Scientist: The target is a GNAT family N-acetyltransferase from the Bacteroidota/Chlorobiota group, with this sequence: MTIRQATVADYDRIAQLFRNTILNVNIRHYSPEQVKVWSERVKDTPRWLRKITDQYFLLVEDGDELQGMGSITPDGYLDMMYVSHLHQGKGIARMLVEKLEAFARKREVSLIRVDVSLTARPFFERMGFRIVRPQKVEMDGLIFDNFVMEKQL

The starting design is a 65-residue minibinder: MKLTPEEEEEIERKIRILWARLVFLRRERRKAPDGSPEAERIDAQIERLREKLEGYRRLMGDPPV

Predicted structure:
């Protein structure tokens, strides 16, 4: 199992992981219509290539299997945290958050912000993030409950 | 509604600027005594910045984690 920085060549595997995690994990807390709309956000290829290029974007791999991904902007917005439904419970998310926090500390970023799904909330609480407020976000006409969470480094 | 690449870049730039200002204000807040007029003024500025940031994040349409 290895961790490396993503490149744009990884887009197809990143997109597959994103879709599969949402459809198989987040369905526990969101309707089928909600997870479909959410999973399709990755179809905006230009935006996702910019995320890969502009962020500290990490992949967790075992051989040629992508098991998880996480990313943070240079200014402390934790944008991605997705772990394959086939590899849950292995500490992958914790390892990714620790690497992203280390990057933020090295850049002297003192505050990390993340928009956290109902599904991911317990994990981020265990990692020391606090809820700033609940929020309702519209995506393609559907309303998603989630949370703004922050961690002071 | 889908933003153009140029609109996305402009909104991301605004987010970065507002976030930097928020971090600065949080540092200044820690210096102010709780309950002071200065603390109240800074807290109000922080709240306004958070509201703006939330608005720009919603325009981007980025999903949660």
């Amino acid at each position: 199992m290895t961790i490396r920085q993503a490149t744009v060549a990884d887009y197809d595997r990143i997109a597959q992981l994103f879709r599969n995690t949402i459809l198989n994990v987040n369905i526990r807390h969101y309707s089928p219509e909600q997870v479909k709309v959410w999973s399709e956000r990755v179809k905006d290829t230009p935006r996702w290539l910019r995320k890969i290029t502009d962020q500290y974007f990490l992949l967790v791999e075992d051989g040629d299997e992508l098991q998880g991904m996480g990313s943070i902007t240079p200014d402390g917005y934790l944008d991605m945290m997705y772990v394959s439904h086939l590899h849950q419970g292995k500490g992958i998310a914790r390892m990714l958050v620790e690497k992203l926090e280390a990057f933020a500390r090295k850049r002297e970023v003192s505050l990390i912000r993340v928009d956290v799904s109902l599904t991911a909330r317990p994990f981020f609480e265990r990692m020391g993030f606090r809820i700033v407020r609940p929020q309702k976000v519209e995506m393609d006409g559907l309303i998603f409950d989630n949370f703004v969470m922050e961690k002071q480094l | 509604m889908k933003l153009t690449p140029e609109e996305e870049e402009e909104i991301e730039r605004k987010i970065r600027i507002l976030w930097a200002r928020l971090v600065f204000l949080r540092r200044e807040r820690r210096k102010a005594p709780d309950g002071s007029p200065e603390a109240e003024r800074i807290d109000a500025q922080i709240e306004r910045l958070r509201e703006k940031l939330e608005g720009y994040r919603r325009l981007m349409g980025d999903p949660p984690v």

How does it sit?

Colleague: Nothing here is measured in a lab; the structures and the verdict on each change come from a prediction model. The binder has two helices and a C-terminal tail. On the first helix, E8 and E12 pair with the target's R47 and R50, and W19 rests against its D75, L111 and R113. On the second, E47 and E54 pair with the target's R133. In the tail, D62 forms salt bridges with the target's R47 and K51, P63 and P64 lie against its W38, and V65 nestles among its M80, M81, V114, V116 and F124.

Scientist: What does the step E54Q+D62F do?

Colleague: It comes out behind in the prediction. Q54 gives up the salt bridge to the target's R133. F62 leans on the target's Y77 but cannot pair with R47 and K51 as aspartate does, and the binder moves. Losing acids opposite basic residues is a plausible cost, though the two changes can't be separated.

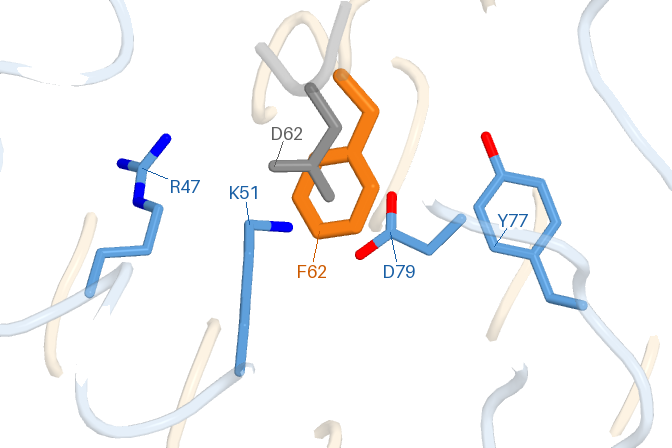
D62F with target R47, K51, Y77 and D79; in close-ups the old side chain is gray, the new one orange and the target's residues blue. The close-ups each come from a single predicted structure, whose polar contacts are dashed; the description keeps to bonds found in a majority of the models.

Scientist: And P64K, in the tail?

Colleague: It is predicted to be strongly deleterious. The proline touches the target's W38, D115, V116, S117 and N146, and its backbone hydrogen-bonds to Y82. With lysine, the binder can't be placed reliably. Proline's compact ring restricts the backbone, so I infer that it holds the tail in a shape that fits.

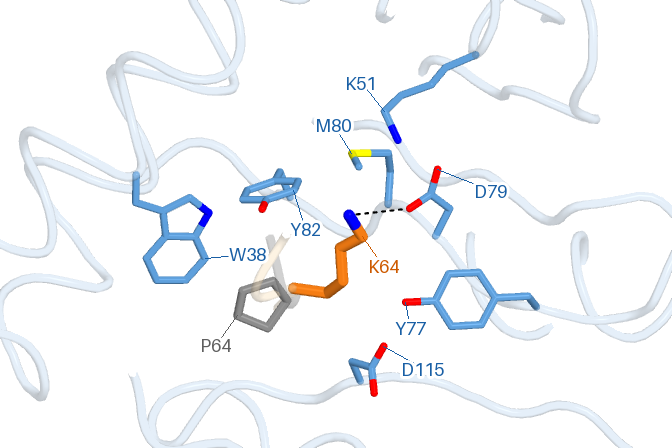
P64K with target W38, Y82 and D115.

Scientist: What about L53D+P64R?

Colleague: The predicted effect is strongly negative. L53, on the second helix, only grazes the target's R113, while arginine replaces the snug proline with a long, charged chain. No trustworthy arrangement emerges. Losing the proline could be enough, but the aspartate may contribute.

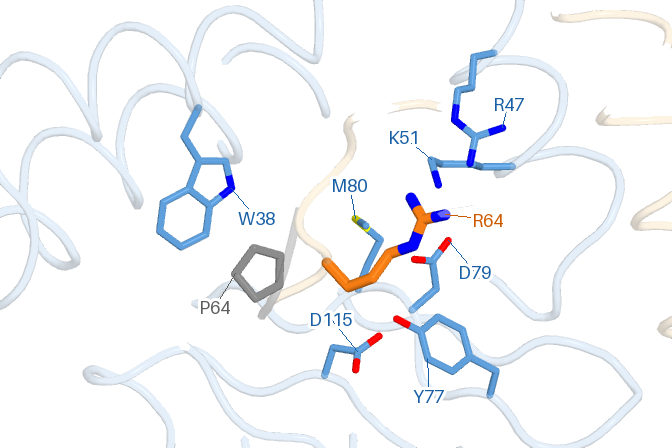
P64R with target W38, D79 and D115.

Scientist: How does E54N+P63L fare?

Colleague: It is expected to reduce affinity. L63 keeps the proline's contacts with the target's F18 and W38 and also reaches R41 and M139. But N54 loses hold of the target's R133, and the binder's E8 and E12 lose their salt bridges to its R47. The extra nonpolar contact apparently doesn't compensate.

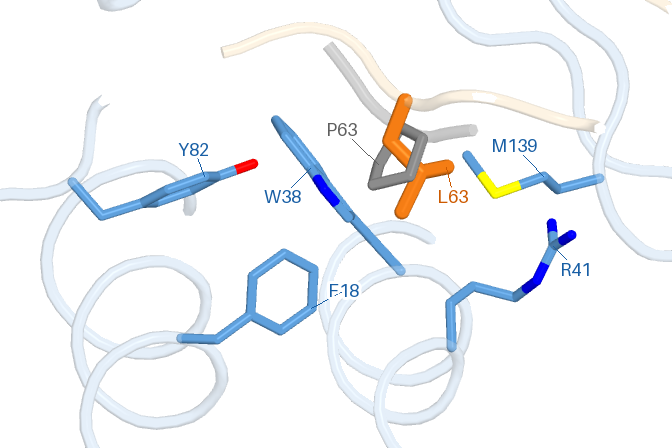
P63L with target F18, W38, R41 and M139.

Scientist: And L53Y+P64L?

Colleague: That comes out far behind in the prediction. Tyrosine adds bulk where L53 scarcely meets the target, and leucine replaces the ring beside the target's W38. The complex becomes too uncertain to read. Nonpolar character alone may not be enough at position 64, though the tyrosine clouds that inference.

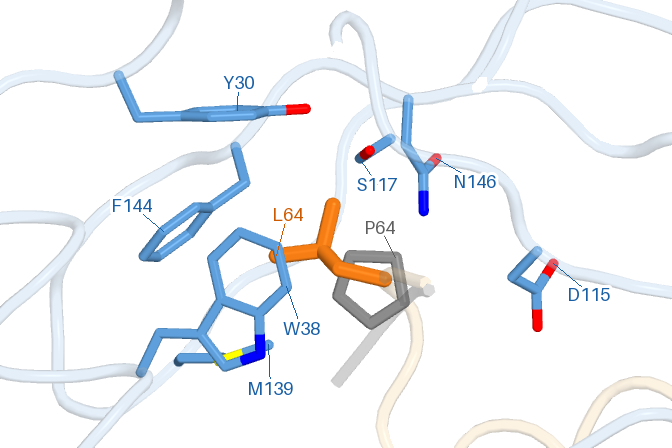
P64L with target W38, D115, S117 and N146.

Scientist: What happens with M60Q+P64Q?

Colleague: The pair is predicted to be very harmful. M60, ending the second helix, brushes the target's R41 and R47, and P64 normally lies against its W38. With two flexible, polar glutamines there, the binder finds no dependable placement. I suspect the missing proline again.

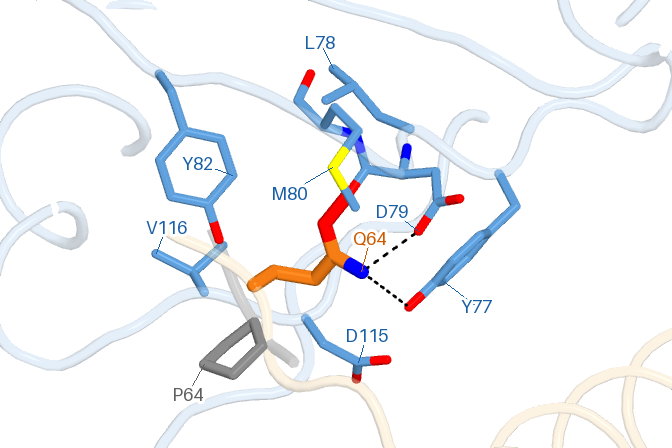
P64Q with target Y82, D115 and V116.

Scientist: What about R50Q, on the binder's second helix?

Colleague: It is predicted to be beneficial, and becomes the working design. The arginine touches the target's V132 and pairs with E150; glutamine instead lies against the target's R113 and hydrogen-bonds to it. The binder resettles, with W19 leaving the target's L111 and meeting its D54 and T73. The gain may come from this new seating more than from any single bond.

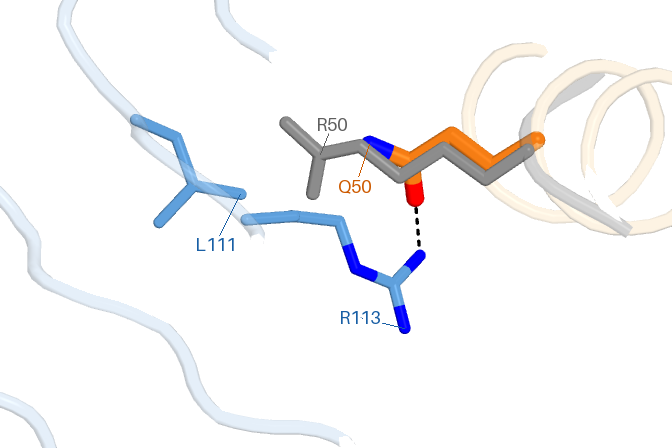
R50Q with target L111 and R113, the old binder laid onto the new pose.

Scientist: And E8K+R30K, both on the first helix?

Colleague: Together they are expected to enhance affinity, and both join the working design. E8 sits near the target's D44, acid facing acid, and lysine turns that into a salt bridge. K30 stays against the target's E108, as arginine does, and adds a hydrogen bond to its backbone. Relieving repulsion is an attractive explanation, but neither change is tested alone.

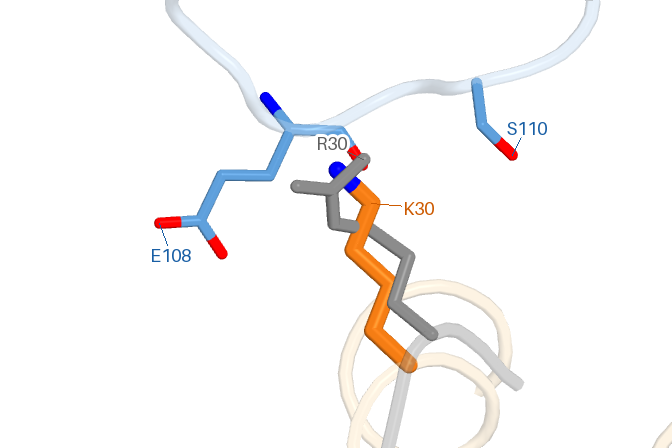
R30K with target E108 and S110.

Scientist: What does W19F+P64Y do?

Colleague: Its predicted effect is strongly negative. Phenylalanine lacks tryptophan's ring NH, and loses the hydrogen bond to the target's D75 along with contact with its D54. Y64 keeps the backbone bond to the target's Y82 and reaches M139 and F144, but the binder's P63 comes away from W38 and M139. The bulky ring may displace its neighbour, though either change could be costly.

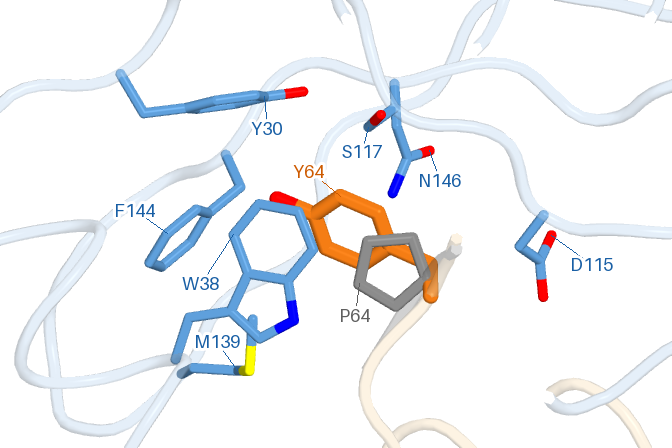
P64Y with target W38, M139, F144 and N146.

Scientist: And G61Y, at the start of the tail?

Colleague: It is predicted to be highly deleterious. The glycine's backbone hydrogen-bonds to the target's R41, and with tyrosine no reliable complex forms. Glycine permits turns that other residues find difficult, so the tail probably needs either that freedom or the empty space.

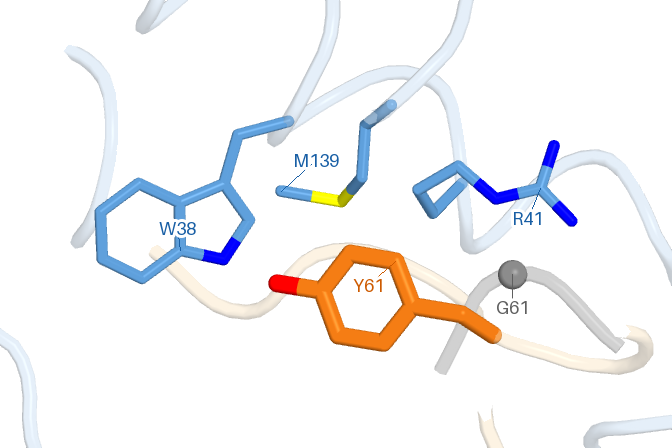
G61Y with target W38, R41 and M139, the variant laid onto the earlier design's pose.

Scientist: How about P63S+P64M?

Colleague: It comes out behind in the prediction. S63 leaves the target's F18, W38 and M139 to touch Y77 and hydrogen-bond with D79. M64 keeps W38 and the backbone bond to Y82, and reaches M139 and F144. Flexible methionine may partly fill the vacated nonpolar patch, which could explain a milder loss than with other replacements of P64.

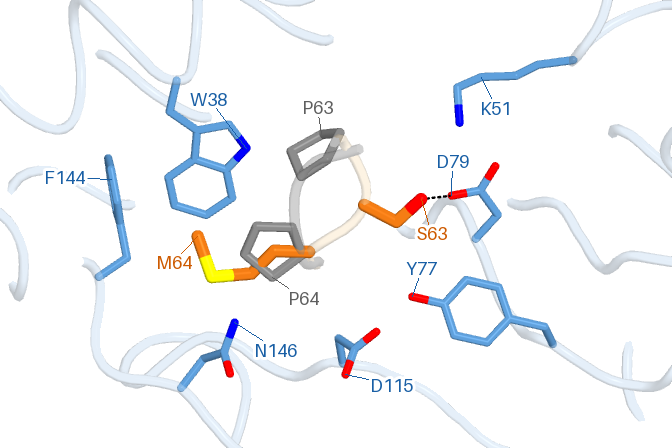
P63S+P64M with target W38, Y77, D79 and F144.

Scientist: What if arginine returns, with Q50R?

Colleague: That is predicted to be neutral, so glutamine stays. By now Q50 only skims the target's R113. Arginine lies against the target's L111 without recovering the salt bridge to E150, and the binder's E47 pairs with R113. Glutamine's earlier advantage seems to depend on the surrounding design.

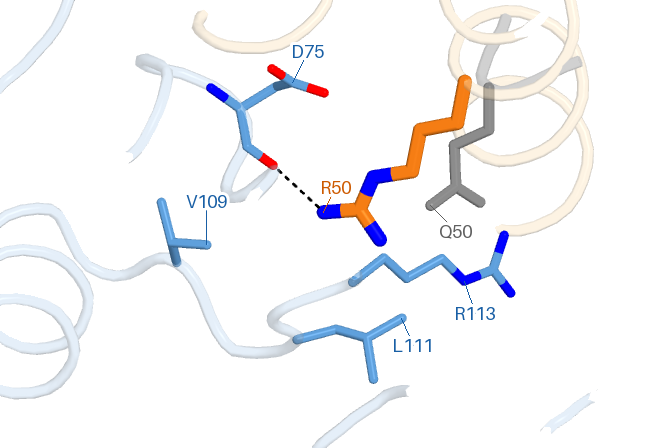
Q50R with target L111 and R113.

Scientist: And E12K, on the first helix?

Colleague: It is expected to reduce affinity sharply. E12 lies against the target's R47 and R50 and forms a salt bridge with R47. Lysine keeps only the contact with R50. Although the target's acidic D54 is nearby, the arginines appear to dictate which charge belongs here.

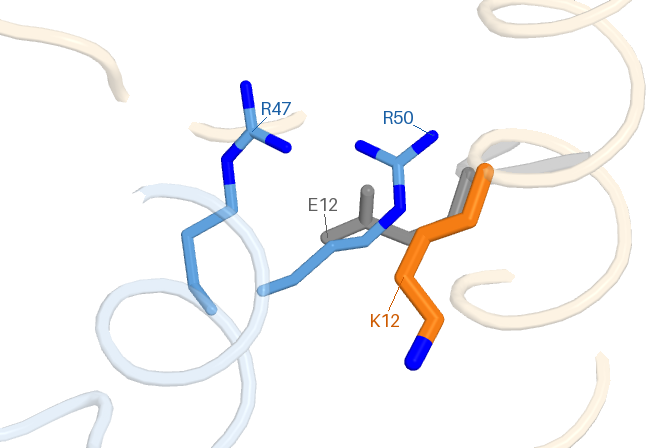
E12K with target R47 and R50.

Scientist: What about P63A?

Colleague: It is predicted to be harmless, with no gain, and isn't kept. Alanine loses the target's F18 but still touches W38 and M139. A small nonpolar side chain seems sufficient here.

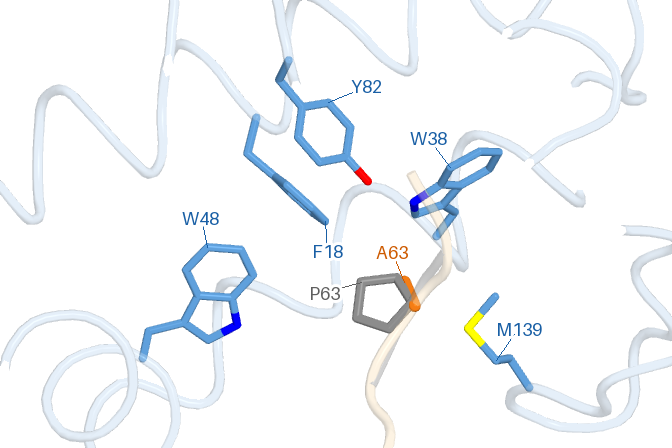
P63A with target F18, W38 and M139.

Scientist: And K8S+E12L?

Colleague: The predicted effect is negative. S8 loses the salt bridge to the target's D44. L12 still lies along the target's R47 and R50 but has no charge to pair with them. The loss is smaller than with E12K, consistent with a neutral residue being less unwelcome than a positive one, though two changes share this result.

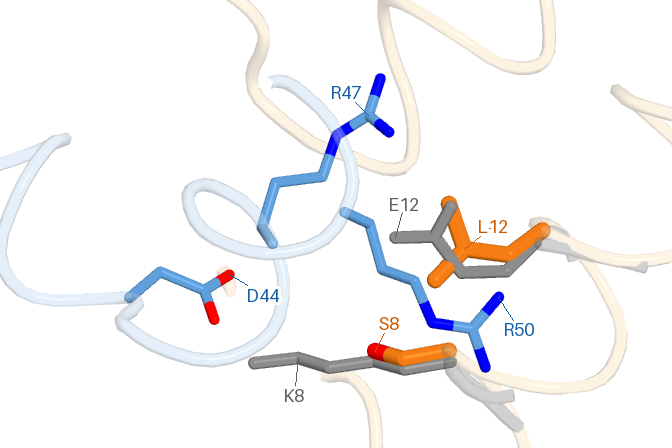
K8S+E12L with target D44, R47 and R50.

Scientist: What does R26W do, on the first helix?

Colleague: It is predicted to be helpful, and enters the working design. The arginine by now makes only glancing contact with the target's D75 and L111. Tryptophan spreads across the target's V109, S110 and L111. Covering this largely nonpolar stretch likely outweighs losing the hydrogen bond from the binder's K30 to the target's E108 backbone.

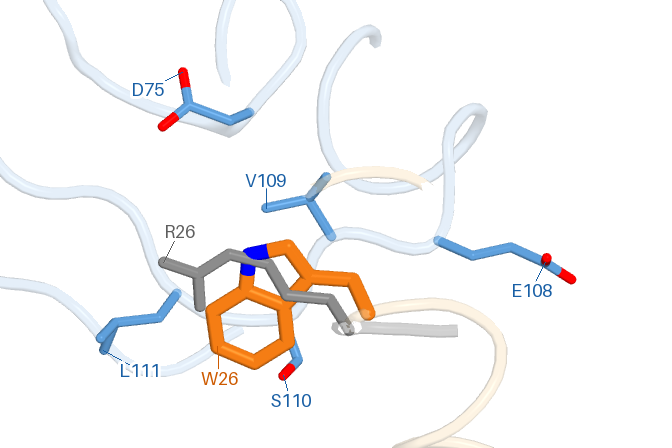
R26W with target V109, S110 and L111.

Scientist: How does P64I+V65R fare?

Colleague: It comes out far behind in the prediction, with no credible placement. V65 fills the target's hydrophobic pocket around M80, M81 and F124, while its backbone hydrogen-bonds to D115 and S117. Arginine is a poor chemical match for that pocket, but the proline beside W38 goes too, so the valine's share is unknown.

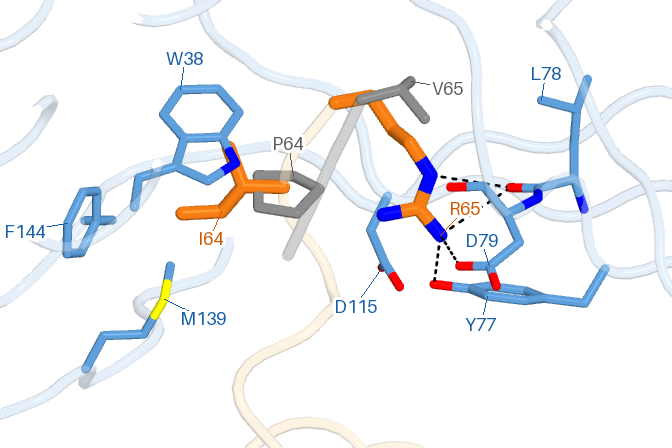
P64I+V65R with target W38, D79, D115 and M139.

Scientist: And M60L?

Colleague: The predicted effect is neutral, and methionine stays. Leucine loses contact with the target's R47 but keeps the backbone hydrogen bond to R41, while the binder's E12 regains a salt bridge to the target's R50. The backbone may matter more here than the side chain.

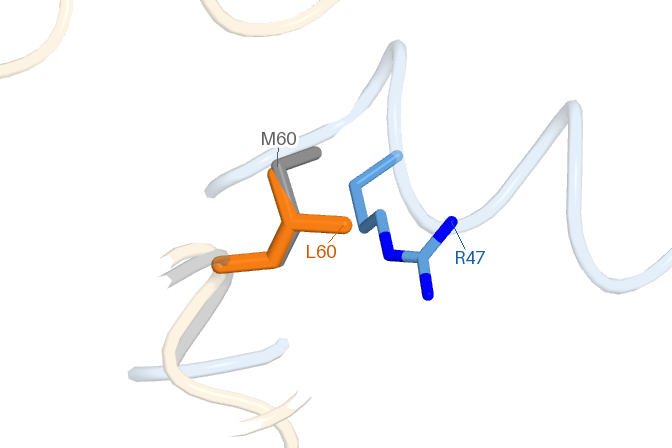
M60L with target R47.

Scientist: What about R27N+E54D?

Colleague: It is predicted to be very harmful. On the first helix, N27 loses arginine's salt bridge to the target's E108. The binder's shorter D54 still pairs with the target's R133, but sits near its acidic D115. The binder's W19 also loses contacts, including its hydrogen bond to the target's D75. Both helices may be disturbed, and neither change can be singled out.

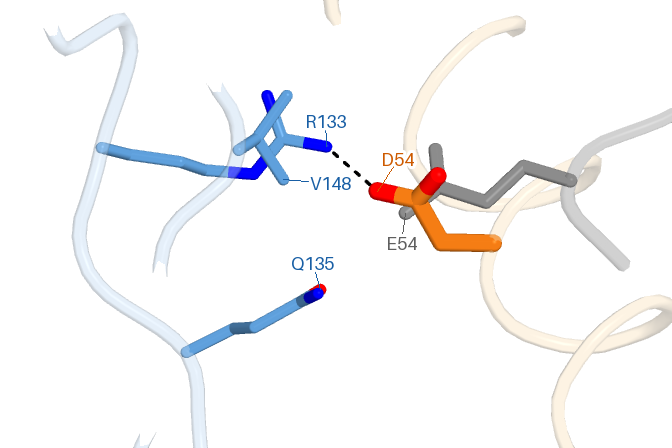
E54D with target R133, Q135 and V148.

Scientist: Which design is best overall?

Colleague: The one carrying E8K+R26W+R30K+R50Q, which comes out far ahead of the start in the prediction: MKLTPEEKEEIERKIRILWARLVFLWRERKKAPDGSPEAERIDAQIERLQEKLEGYRRLMGDPPV

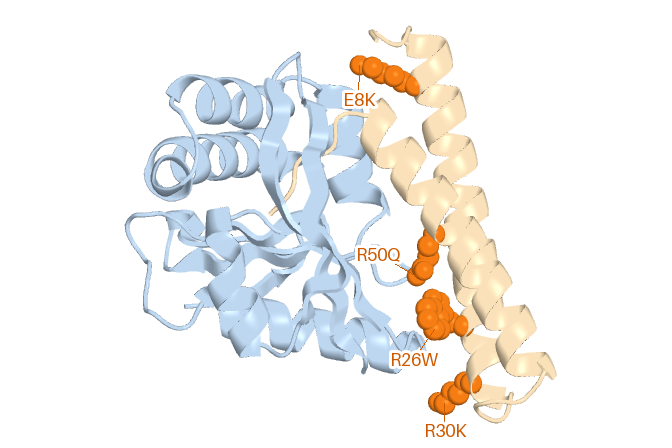
The whole final complex, with the target pale blue, the binder pale orange and the side chains that differ from the start as orange spheres.

Scientist: So what does this target want from a binder?

Colleague: The predictions favor an intact tail: glycine at 61, an acid at 62 facing the target's R47 and K51, a small nonpolar residue at 63, proline at 64 beside the target's W38, and valine at 65 in its hydrophobic pocket. On the helices, they favor tryptophan at 19 by the target's D75, and at 26 over its V109 to L111. Charges should complement the target: positive at binder position 8 for D44 and at 27 and 30 for E108, with glutamate at 12 for R47 and at 54 for R133. The support for positions 8, 19, 27, 30, 54, 62 and 65 rests on contacts and paired changes, so it is less certain. Positions 50 and 60 allow some latitude. Above all, the predictions argue against replacing P64, putting bulk at 61, or placing a positive charge at 12.